# Mutating a helical minibinder against a bacterial archease domain

The target was a bacterial archease domain-containing protein, or possibly one domain of it: MPYEFLEEVATADIAFVAQGKDLEAVFLAAGDATVNAMIFELETIALNEQRQFTLENDELDMLLFNYLQEFLYYKDSEQLLLLGQQVSIAQQNGLYHLEAIAKGETLDPDRHEQRVDVKAVTLHQFKLESTPEGWIAMVILDI

The starting binder, and first lead, was a 76-residue minibinder: MNEEVIKFLREEIEDYRFEYAELASEIGEIEKIIYDLESNGEDSSKFKEILERLKEEQANVAEIIRELKQILRALQ

The two are predicted to dock like this:
Amino acid sequence: MPYEFLEEVATADIAFVAQGKDLEAVFLAAGDATVNAMIFELETIALNEQRQFTLENDELDMLLFNYLQEFLYYKDSEQLLLLGQQVSIAQQNGLYHLEAIAKGETLDPDRHEQRVDVKAVTLHQFKLESTPEGWIAMVILDI
Amino acid sequence: MNEEVIKFLREEIEDYRFEYAELASEIGEIEKIIYDLESNGEDSSKFKEILERLKEEQANVAEIIRELKQILRALQ
């Protein structure tokens, strides 16, 4: 399982733990979890529209924070539900550079069953750590 | 000597990171309002001014974090 939601971590919020064999995998998993907090079945999101974006940061946890914020940005500014398709992360001179391709469609209340609106990604108990098996992230979303 | 200053800088960076995240939340709220107004053909210009102010505040916080990290690196 690339991620699972936690029941007892936060009251009035949604929390998840995401895992991946590498950085790109855990970023993609965390992005999917963020959208899955809002939409019951990700499979109902048709991959008709594409967006690309780049991010830079000298710290991986803030890079992940900003990555997750992109999905909320498109949801809030265009009602566009995006799912990460490809993430590449490289480091040069102490700076991480992320490039992402995401695909999805405009929210359709008749086809997309909504769970809850996510207002923000928070930094409360925010974690991105390497493990022997890859990477693990813990995120609390404000609803 | 430097240990206490380093601890102070790390705590300040963390405090500014939380402020950065709080501003991101406020920006998202304003973006939703703008979307709703424009979808209804209503004037969004006041909220676009608020949005630009919030983005400028967030950029300032990001610059402060960058400067504090530079000082921290120089002490380590």
């Amino acid at each position: 399982m690339p991620y699972e939601f936690l029941e007892e971590v936060a009251t009035a919020d949604i929390a998840f733990v995401a895992q991946g064999k590498d950085l790109e995998a855990v970023f993609l998993a965390a992005g999917d979890a963020t959208v899955n907090a809002m939409i019951f079945e990700l499979e109902t999101i048709a991959l008709n529209e594409q967006r690309q974006f780049t991010l830079e940061n000298d710290e991986l946890d803030m890079l992940l924070f900003n990555y997750l914020q992109e999905f909320l940005y498109y949801k809030d500014s265009e009602q566009l539900l995006l799912l990460g398709q490809q993430v590449s992360i490289a480091q040069q001179n102490g700076l991480y550079h992320l490039e992402a391709i995401a695909k999805g469609e405009t929210l359709d209340p008749d086809r997309h069953e909504q769970r809850v609106d996510v207002k923000a990604v928070t930094l409360h108990q925010f974690k991105l750590e390497s493990t022997p098996e890859g990477w693990i992230a813990m995120v609390i979303l404000d609803i | 000597m430097n240990e206490e200053v380093i601890k102070f800088l790390r705590e300040e960076i963390e405090d500014y990171r939380f402020e950065y995240a709080e501003l991101a939340s406020e920006i998202g709220e304003i973006e939703k309002i703008i979307y709703d107004l424009e979808s209804n053909g209503e004037d969004s210009s006041k909220f676009k001014e608020i949005l630009e102010r919030l983005k400028e505040e967030q950029a300032n916080v990001a610059e402060i974090i960058r400067e504090l990290k530079q000082i921290l690196r120089a002490l380590q």

The site ran along a helical stretch of the target bearing Met62, Phe65, Asn66, Gln69 and Tyr73. Acidic target residues flanked it, Asp58 and Glu59 at one end and Asp76 and Glu78 at the other, and a nearby loop supplied Leu123 and His124. The binder faced this surface mainly with helix 1, while helix 2 reached the target's Asp58 and Glu59.

All structures and binding effects described here were computed rather than measured.

## Step 1: p.Ala24Tyr and p.Lys69Tyr

Predicted binding by the p.Ala24Tyr and p.Lys69Tyr variant fell far behind that of the starting design. Binder Ala24, in helix 1, had grazed target Gln69, while binder Lys69, in helix 2, had formed salt bridges with target Asp58 and Glu59. The variant could not be placed reliably on the target. Crowding or lost charge pairing may have been responsible, but the effects could not be separated. Neither mutation was kept.

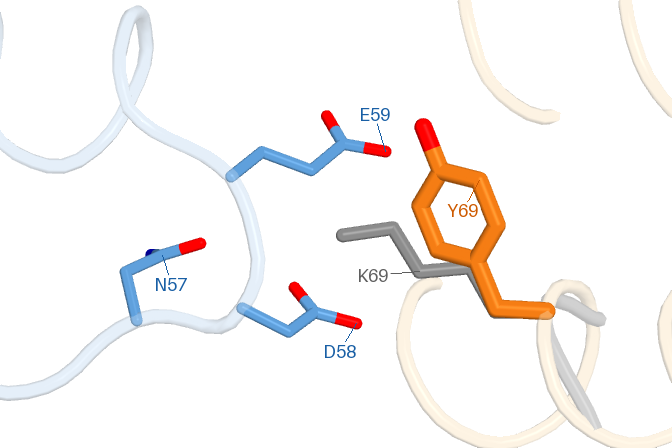
Binder p.Lys69Tyr, overlaid on the earlier pose near target Asn57, Asp58 and Glu59, with the old side chain gray, the new one orange and target residues blue. These views use one predicted model apiece and draw its polar contacts as dashes; only those that persist from model to model count as bonds in the text.

## Step 2: p.Ala24Gly

In the model, the p.Ala24Gly variant seemed to bind less strongly than the current lead. Glycine brushed target Gln69 just as alanine had, so the contacts did not explain the drop. Glycine's flexibility tends to destabilize helices, which may have mattered here. Alanine stayed.

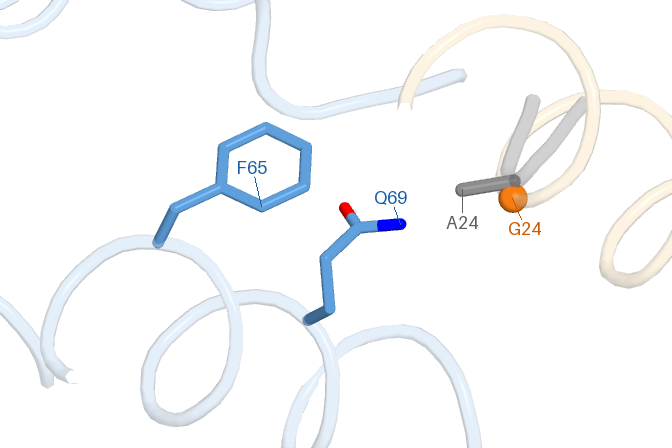
Binder p.Ala24Gly beside target Phe65 and Gln69.

## Step 3: p.Arg17Ile and p.Phe18Val

For p.Arg17Ile with p.Phe18Val, computed binding was far lower. In binder helix 1, Arg17 had formed salt bridges with target Glu59 and Asp61 and rested against Met62, while its neighbor Phe18 had covered target Leu123 and His124. No dependable bound arrangement emerged. The shorter, beta-branched replacements removed a charge and suit helices poorly, though neither could be blamed individually. Both were dropped.

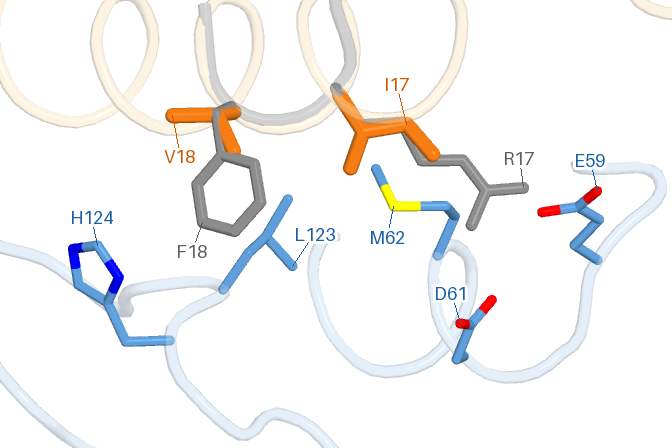
Binder p.Arg17Ile and p.Phe18Val, overlaid on the earlier pose near target Glu59, Asp61, Met62, Leu123 and His124.

## Step 4: p.Arg17Lys

Predicted binding by the p.Arg17Lys variant surpassed that of the current lead. Lysine preserved the positive charge, the salt bridge to target Glu59 and the packing against Met62. The bridge to target Asp61 disappeared, however, as did binder Tyr20's contact with target Met62, so the contacts left the gain unexplained. This variant became the current lead.

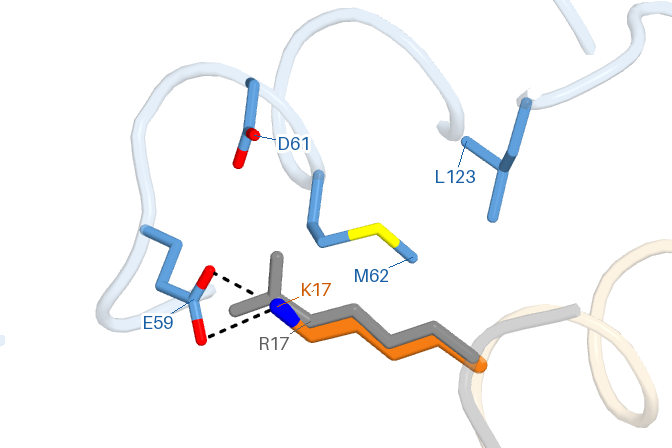
Binder p.Arg17Lys with target Glu59, Asp61, Met62 and Leu123.

## Step 5: p.Ser25Ala and p.Glu38Asp

The variant carrying p.Ser25Ala and p.Glu38Asp was predicted to bind more strongly than the current lead. In helix 1, binder Ser25 had lightly touched target Lys119 and Ala120, and alanine grazed only the latter. Binder position 38 had no lasting target contact in either form. Alanine's preference for helices may have helped, but neither mutation was tested alone. Both were carried forward.

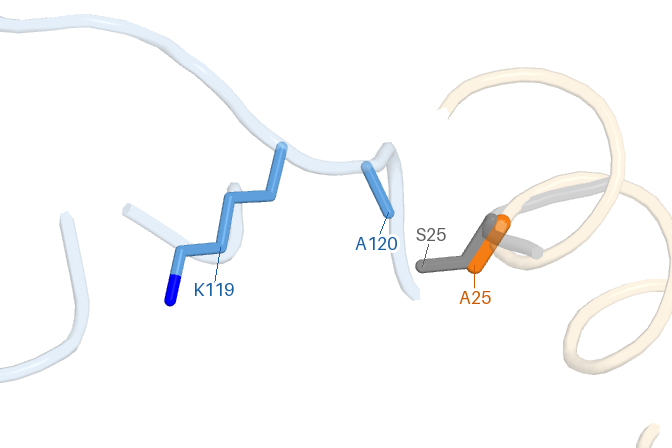
Binder p.Ser25Ala near target Lys119 and Ala120.

## Step 6: p.Glu31Tyr

For p.Glu31Tyr, modelled binding was higher. Binder Glu31, in helix 1, had lain against target Tyr73, Asp76 and Ser77, with its negative charge close to that of Asp76. Tyrosine kept those neighbors and probably relieved the repulsion. Elsewhere, binder Tyr20 gained packing against target Asn66, and binder Ala24 against target Phe65 and Gln69, while binder Lys69 lost its packing against target Asp58. The mutation joined the current lead.

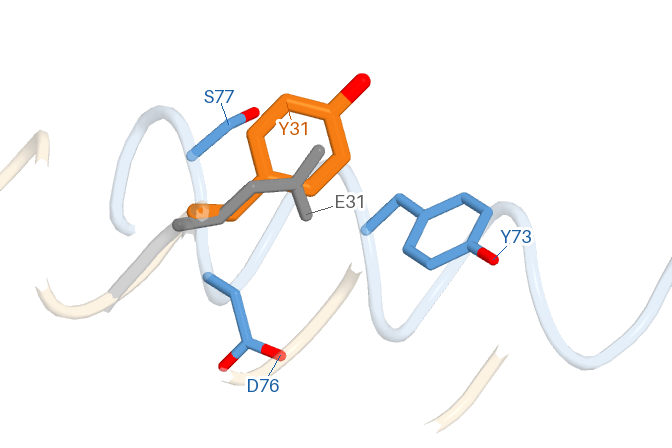
Binder p.Glu31Tyr with target Tyr73, Asp76 and Ser77.

## Step 7: p.Phe18Ile

Computed binding by the p.Phe18Ile variant resembled that of the current lead. The phenylalanine ring had rested on target Leu123 and His124, whereas isoleucine made no persistent contact. That packing apparently contributed little. The lead kept Phe18.

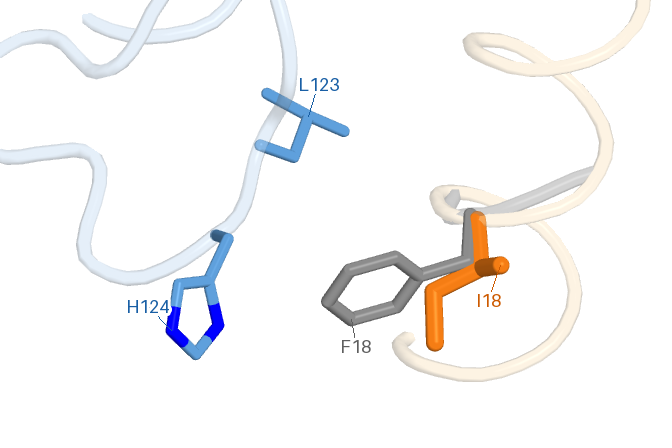
Binder p.Phe18Ile near target Leu123 and His124.

## Step 8: p.Lys69Arg

In the model, the p.Lys69Arg variant seemed to bind about as strongly as the current lead. Arginine maintained the salt bridges to target Asp58 and Glu59 and added packing against Glu59. Either positive side chain appeared to suit this acidic loop, and lysine remained.

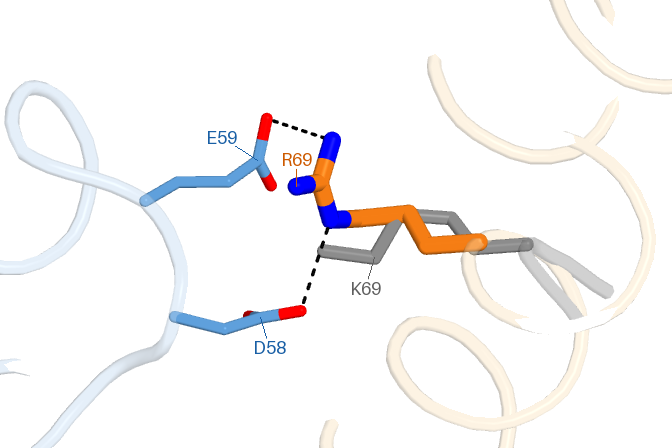
Binder p.Lys69Arg with target Asp58 and Glu59.

## Step 9: p.Tyr31Phe

For p.Tyr31Phe, predicted binding held steady. Phenylalanine met target Tyr73, Asp76 and Ser77 as tyrosine had. The hydroxyl therefore looked dispensable, suggesting that the advantage over glutamate came from the ring, the removal of charge, or both. The lead retained Tyr31.

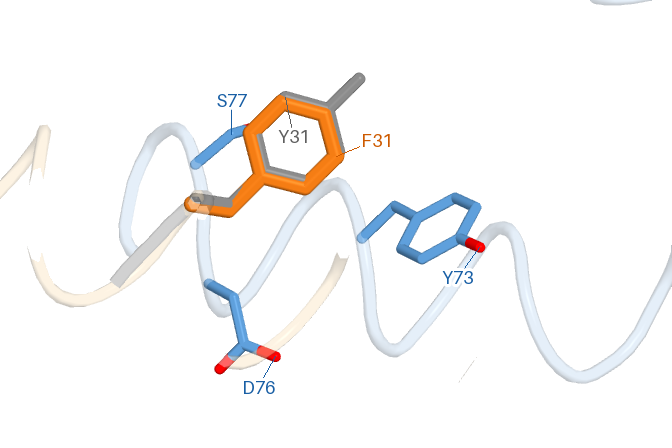
Binder p.Tyr31Phe beside target Tyr73, Asp76 and Ser77.

## Step 10: p.Gly28Tyr

Modelled binding by the p.Gly28Tyr variant trailed that of the current lead by a wide margin. Binder Gly28, in helix 1, had only skimmed target Tyr73 and Asp76. Tyrosine pressed against target Gln69 and Tyr73, but binder Ala24 lost its packing against target Phe65 and Gln69. The bulky ring may have wedged the helix away from the surface. Glycine stayed.

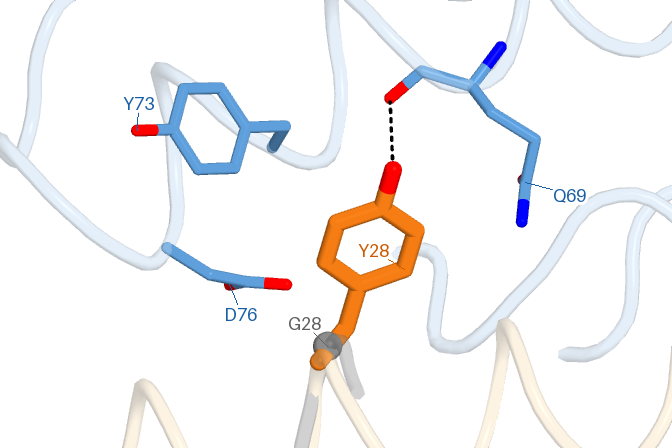
Binder p.Gly28Tyr with target Gln69, Tyr73 and Asp76.

## Step 11: p.Lys32Tyr

The p.Lys32Tyr variant was expected to bind about as strongly as the current lead. Binder Lys32, in helix 1, had leaned on target Asp76 and formed a salt bridge with Asp117, but also sat near the target's positive Lys75. Tyrosine kept the Asp76 contact, and binder Tyr35 gained one with target Ser77. Losing an attraction and a repulsion together may have balanced out. The mutation was not adopted.

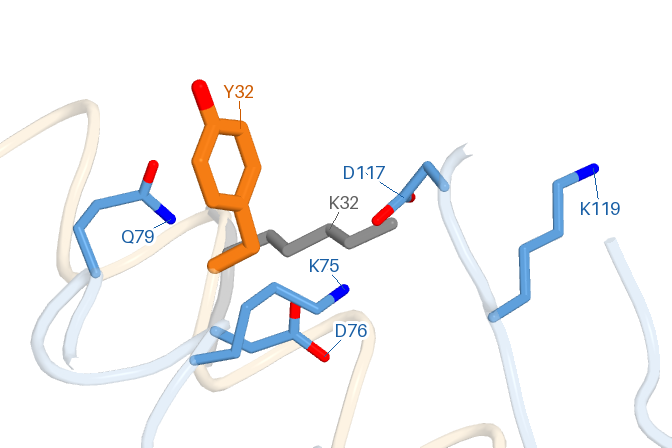
Binder p.Lys32Tyr among target Lys75, Asp76, Gln79, Asp117 and Lys119.

## Step 12: p.Tyr20Asp and p.Asp36Glu

For p.Tyr20Asp with p.Asp36Glu, both in helix 1, computed binding was much lower. Binder Tyr20 had nestled against target Met62, Phe65 and Asn66, hydrogen bonding to the last, while binder Asp36 had made no stable contact. The variant's position on the target was uncertain. Replacing a ring with a short acid on a largely nonpolar patch was the likelier cause, although no variant isolated it. Both mutations were discarded.

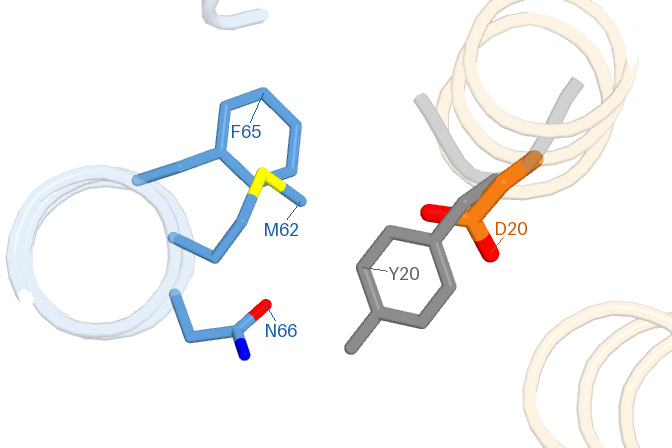
Binder p.Tyr20Asp, overlaid on the earlier pose near target Met62, Phe65 and Asn66.

## Step 13: p.Phe18Leu

Predicted binding by the p.Phe18Leu variant was close to that of the current lead. Leucine lost contact with target His124 and only just reached Leu123. As with isoleucine, the result suggested that the aromatic ring was optional here. The lead was unchanged.

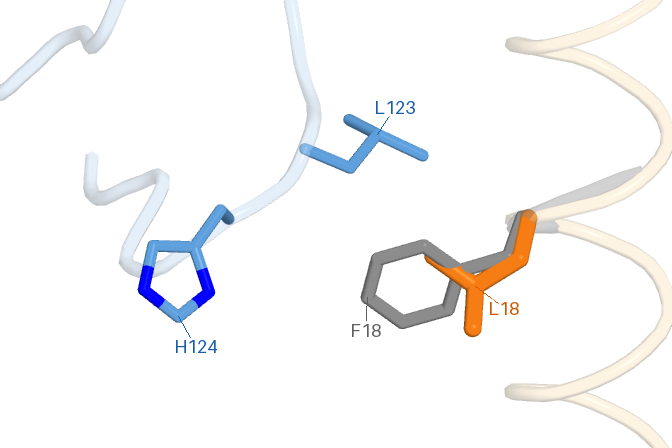
Binder p.Phe18Leu near target Leu123 and His124.

## Step 14: p.Ile27Leu

In the model, the p.Ile27Leu variant appeared to bind about as strongly as the current lead. Binder Ile27, in helix 1, had rested against target Tyr73, but leucine found no regular partner. Packing also lapsed between binder Tyr20 and target Asn66, and between binder Ala24 and target Phe65 and Gln69. Why these losses cost so little was unclear. Isoleucine remained.

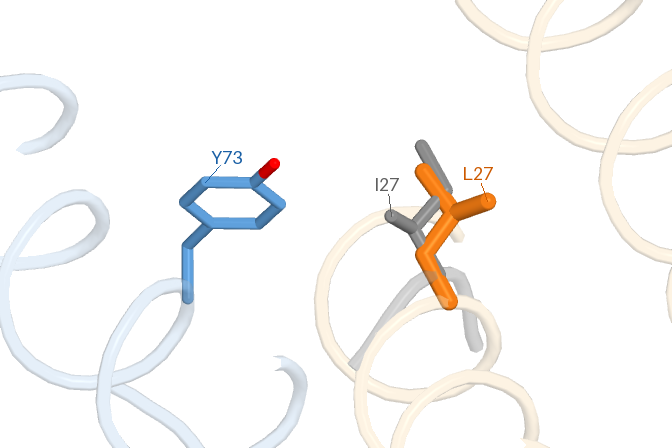
Binder p.Ile27Leu near target Tyr73.

## Step 15: p.Ile30Ala

For p.Ile30Ala, computed binding stayed about level. Neither side chain at this helix 1 position engaged the target consistently, which probably explained why trimming it was tolerated. The lead kept Ile30.

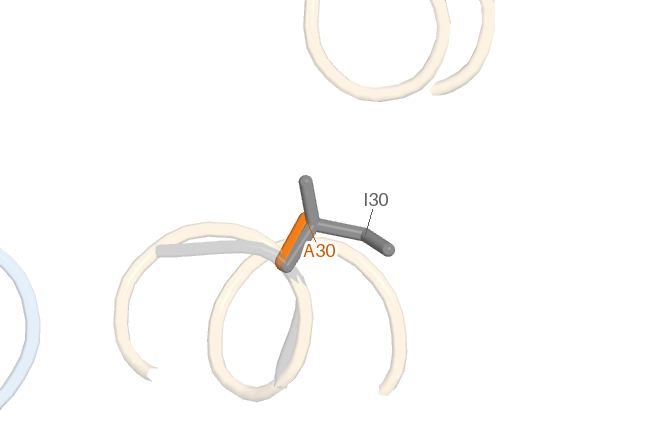
Binder p.Ile30Ala, with no target residue close enough to be drawn.

## Step 16: p.Tyr35Phe

Modelled binding by the p.Tyr35Phe variant resembled that of the current lead. Both rings, late in helix 1, lay against target Glu78 and Gln79, but only tyrosine hydrogen bonded to Gln79. That bond seemed to add little, perhaps because water could satisfy the same groups. Tyrosine was retained.

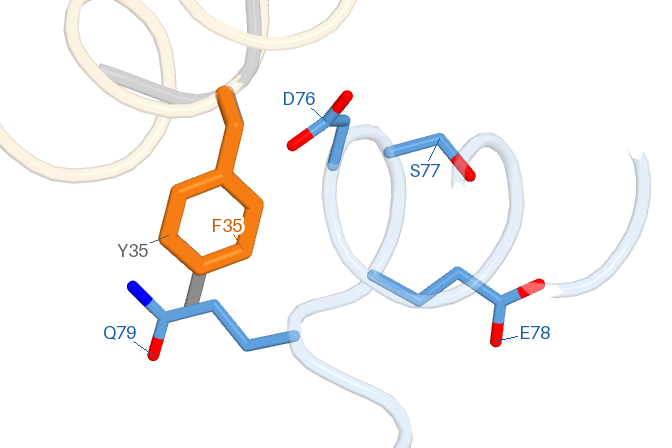
Binder p.Tyr35Phe with target Asp76, Ser77, Glu78 and Gln79.

## Step 17: p.Ala24Leu

The p.Ala24Leu variant was predicted to bind less strongly than the current lead. Leucine still contacted target Phe65 and Gln69, but lacked the backbone hydrogen bond that alanine made with target Tyr73. Binder Tyr20 also lost its packing against target Met62 and Asn66. Taken with the glycine result, this suggested a space best filled by a small, helix-favoring residue. Alanine stayed.

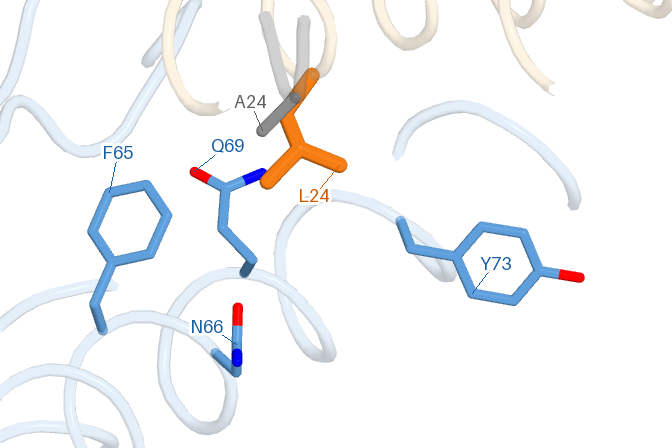
Binder p.Ala24Leu among target Phe65, Asn66, Gln69 and Tyr73.

## The design with p.Arg17Lys, p.Ser25Ala, p.Glu31Tyr and p.Glu38Asp

The best design overall was the lead from step 6. It had a confidently modelled interface and ranked far above the start in predicted binding.

Its sequence was: MNEEVIKFLREEIEDYKFEYAELAAEIGEIYKIIYDLDSNGEDSSKFKEILERLKEEQANVAEIIRELKQILRALQ

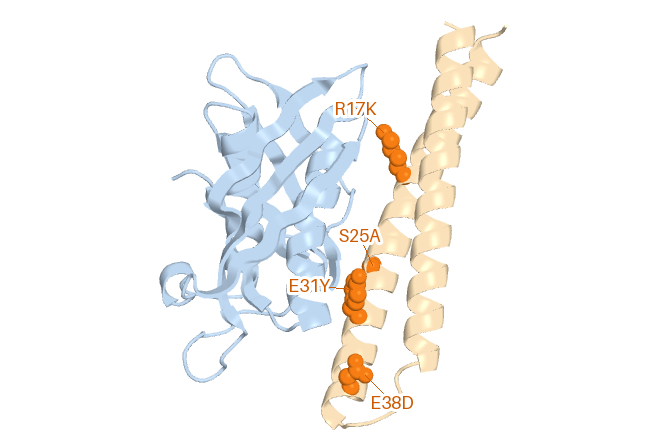
The whole final complex, with the target pale blue, the binder pale orange and side chains that differ from the start as orange spheres.

## What this target wants from a binder

The predictions favored a helix lying close against the target, with binder Tyr20, Ala21 and Ala24 gathered around target Phe65. Alanine outperformed both glycine and leucine at binder position 24, and glycine far outperformed tyrosine at 28. At binder position 31, beside target Tyr73 and Asp76, an uncharged aromatic ring was preferred.

The leading designs also kept positive residues facing the target's Asp58 and Glu59 loop, with lysine favored over arginine at binder position 17 and either acceptable at 69. Binder positions 18, 27, 30, 32 and 35 tolerated the single substitutions tried.

The predictions argued against bulk at binder positions 24 and 28 and against an acid at 31. More tentatively, because the evidence came from paired mutations, they also discouraged replacing binder Tyr20 with an acid or removing the positive charge at 17 or 69.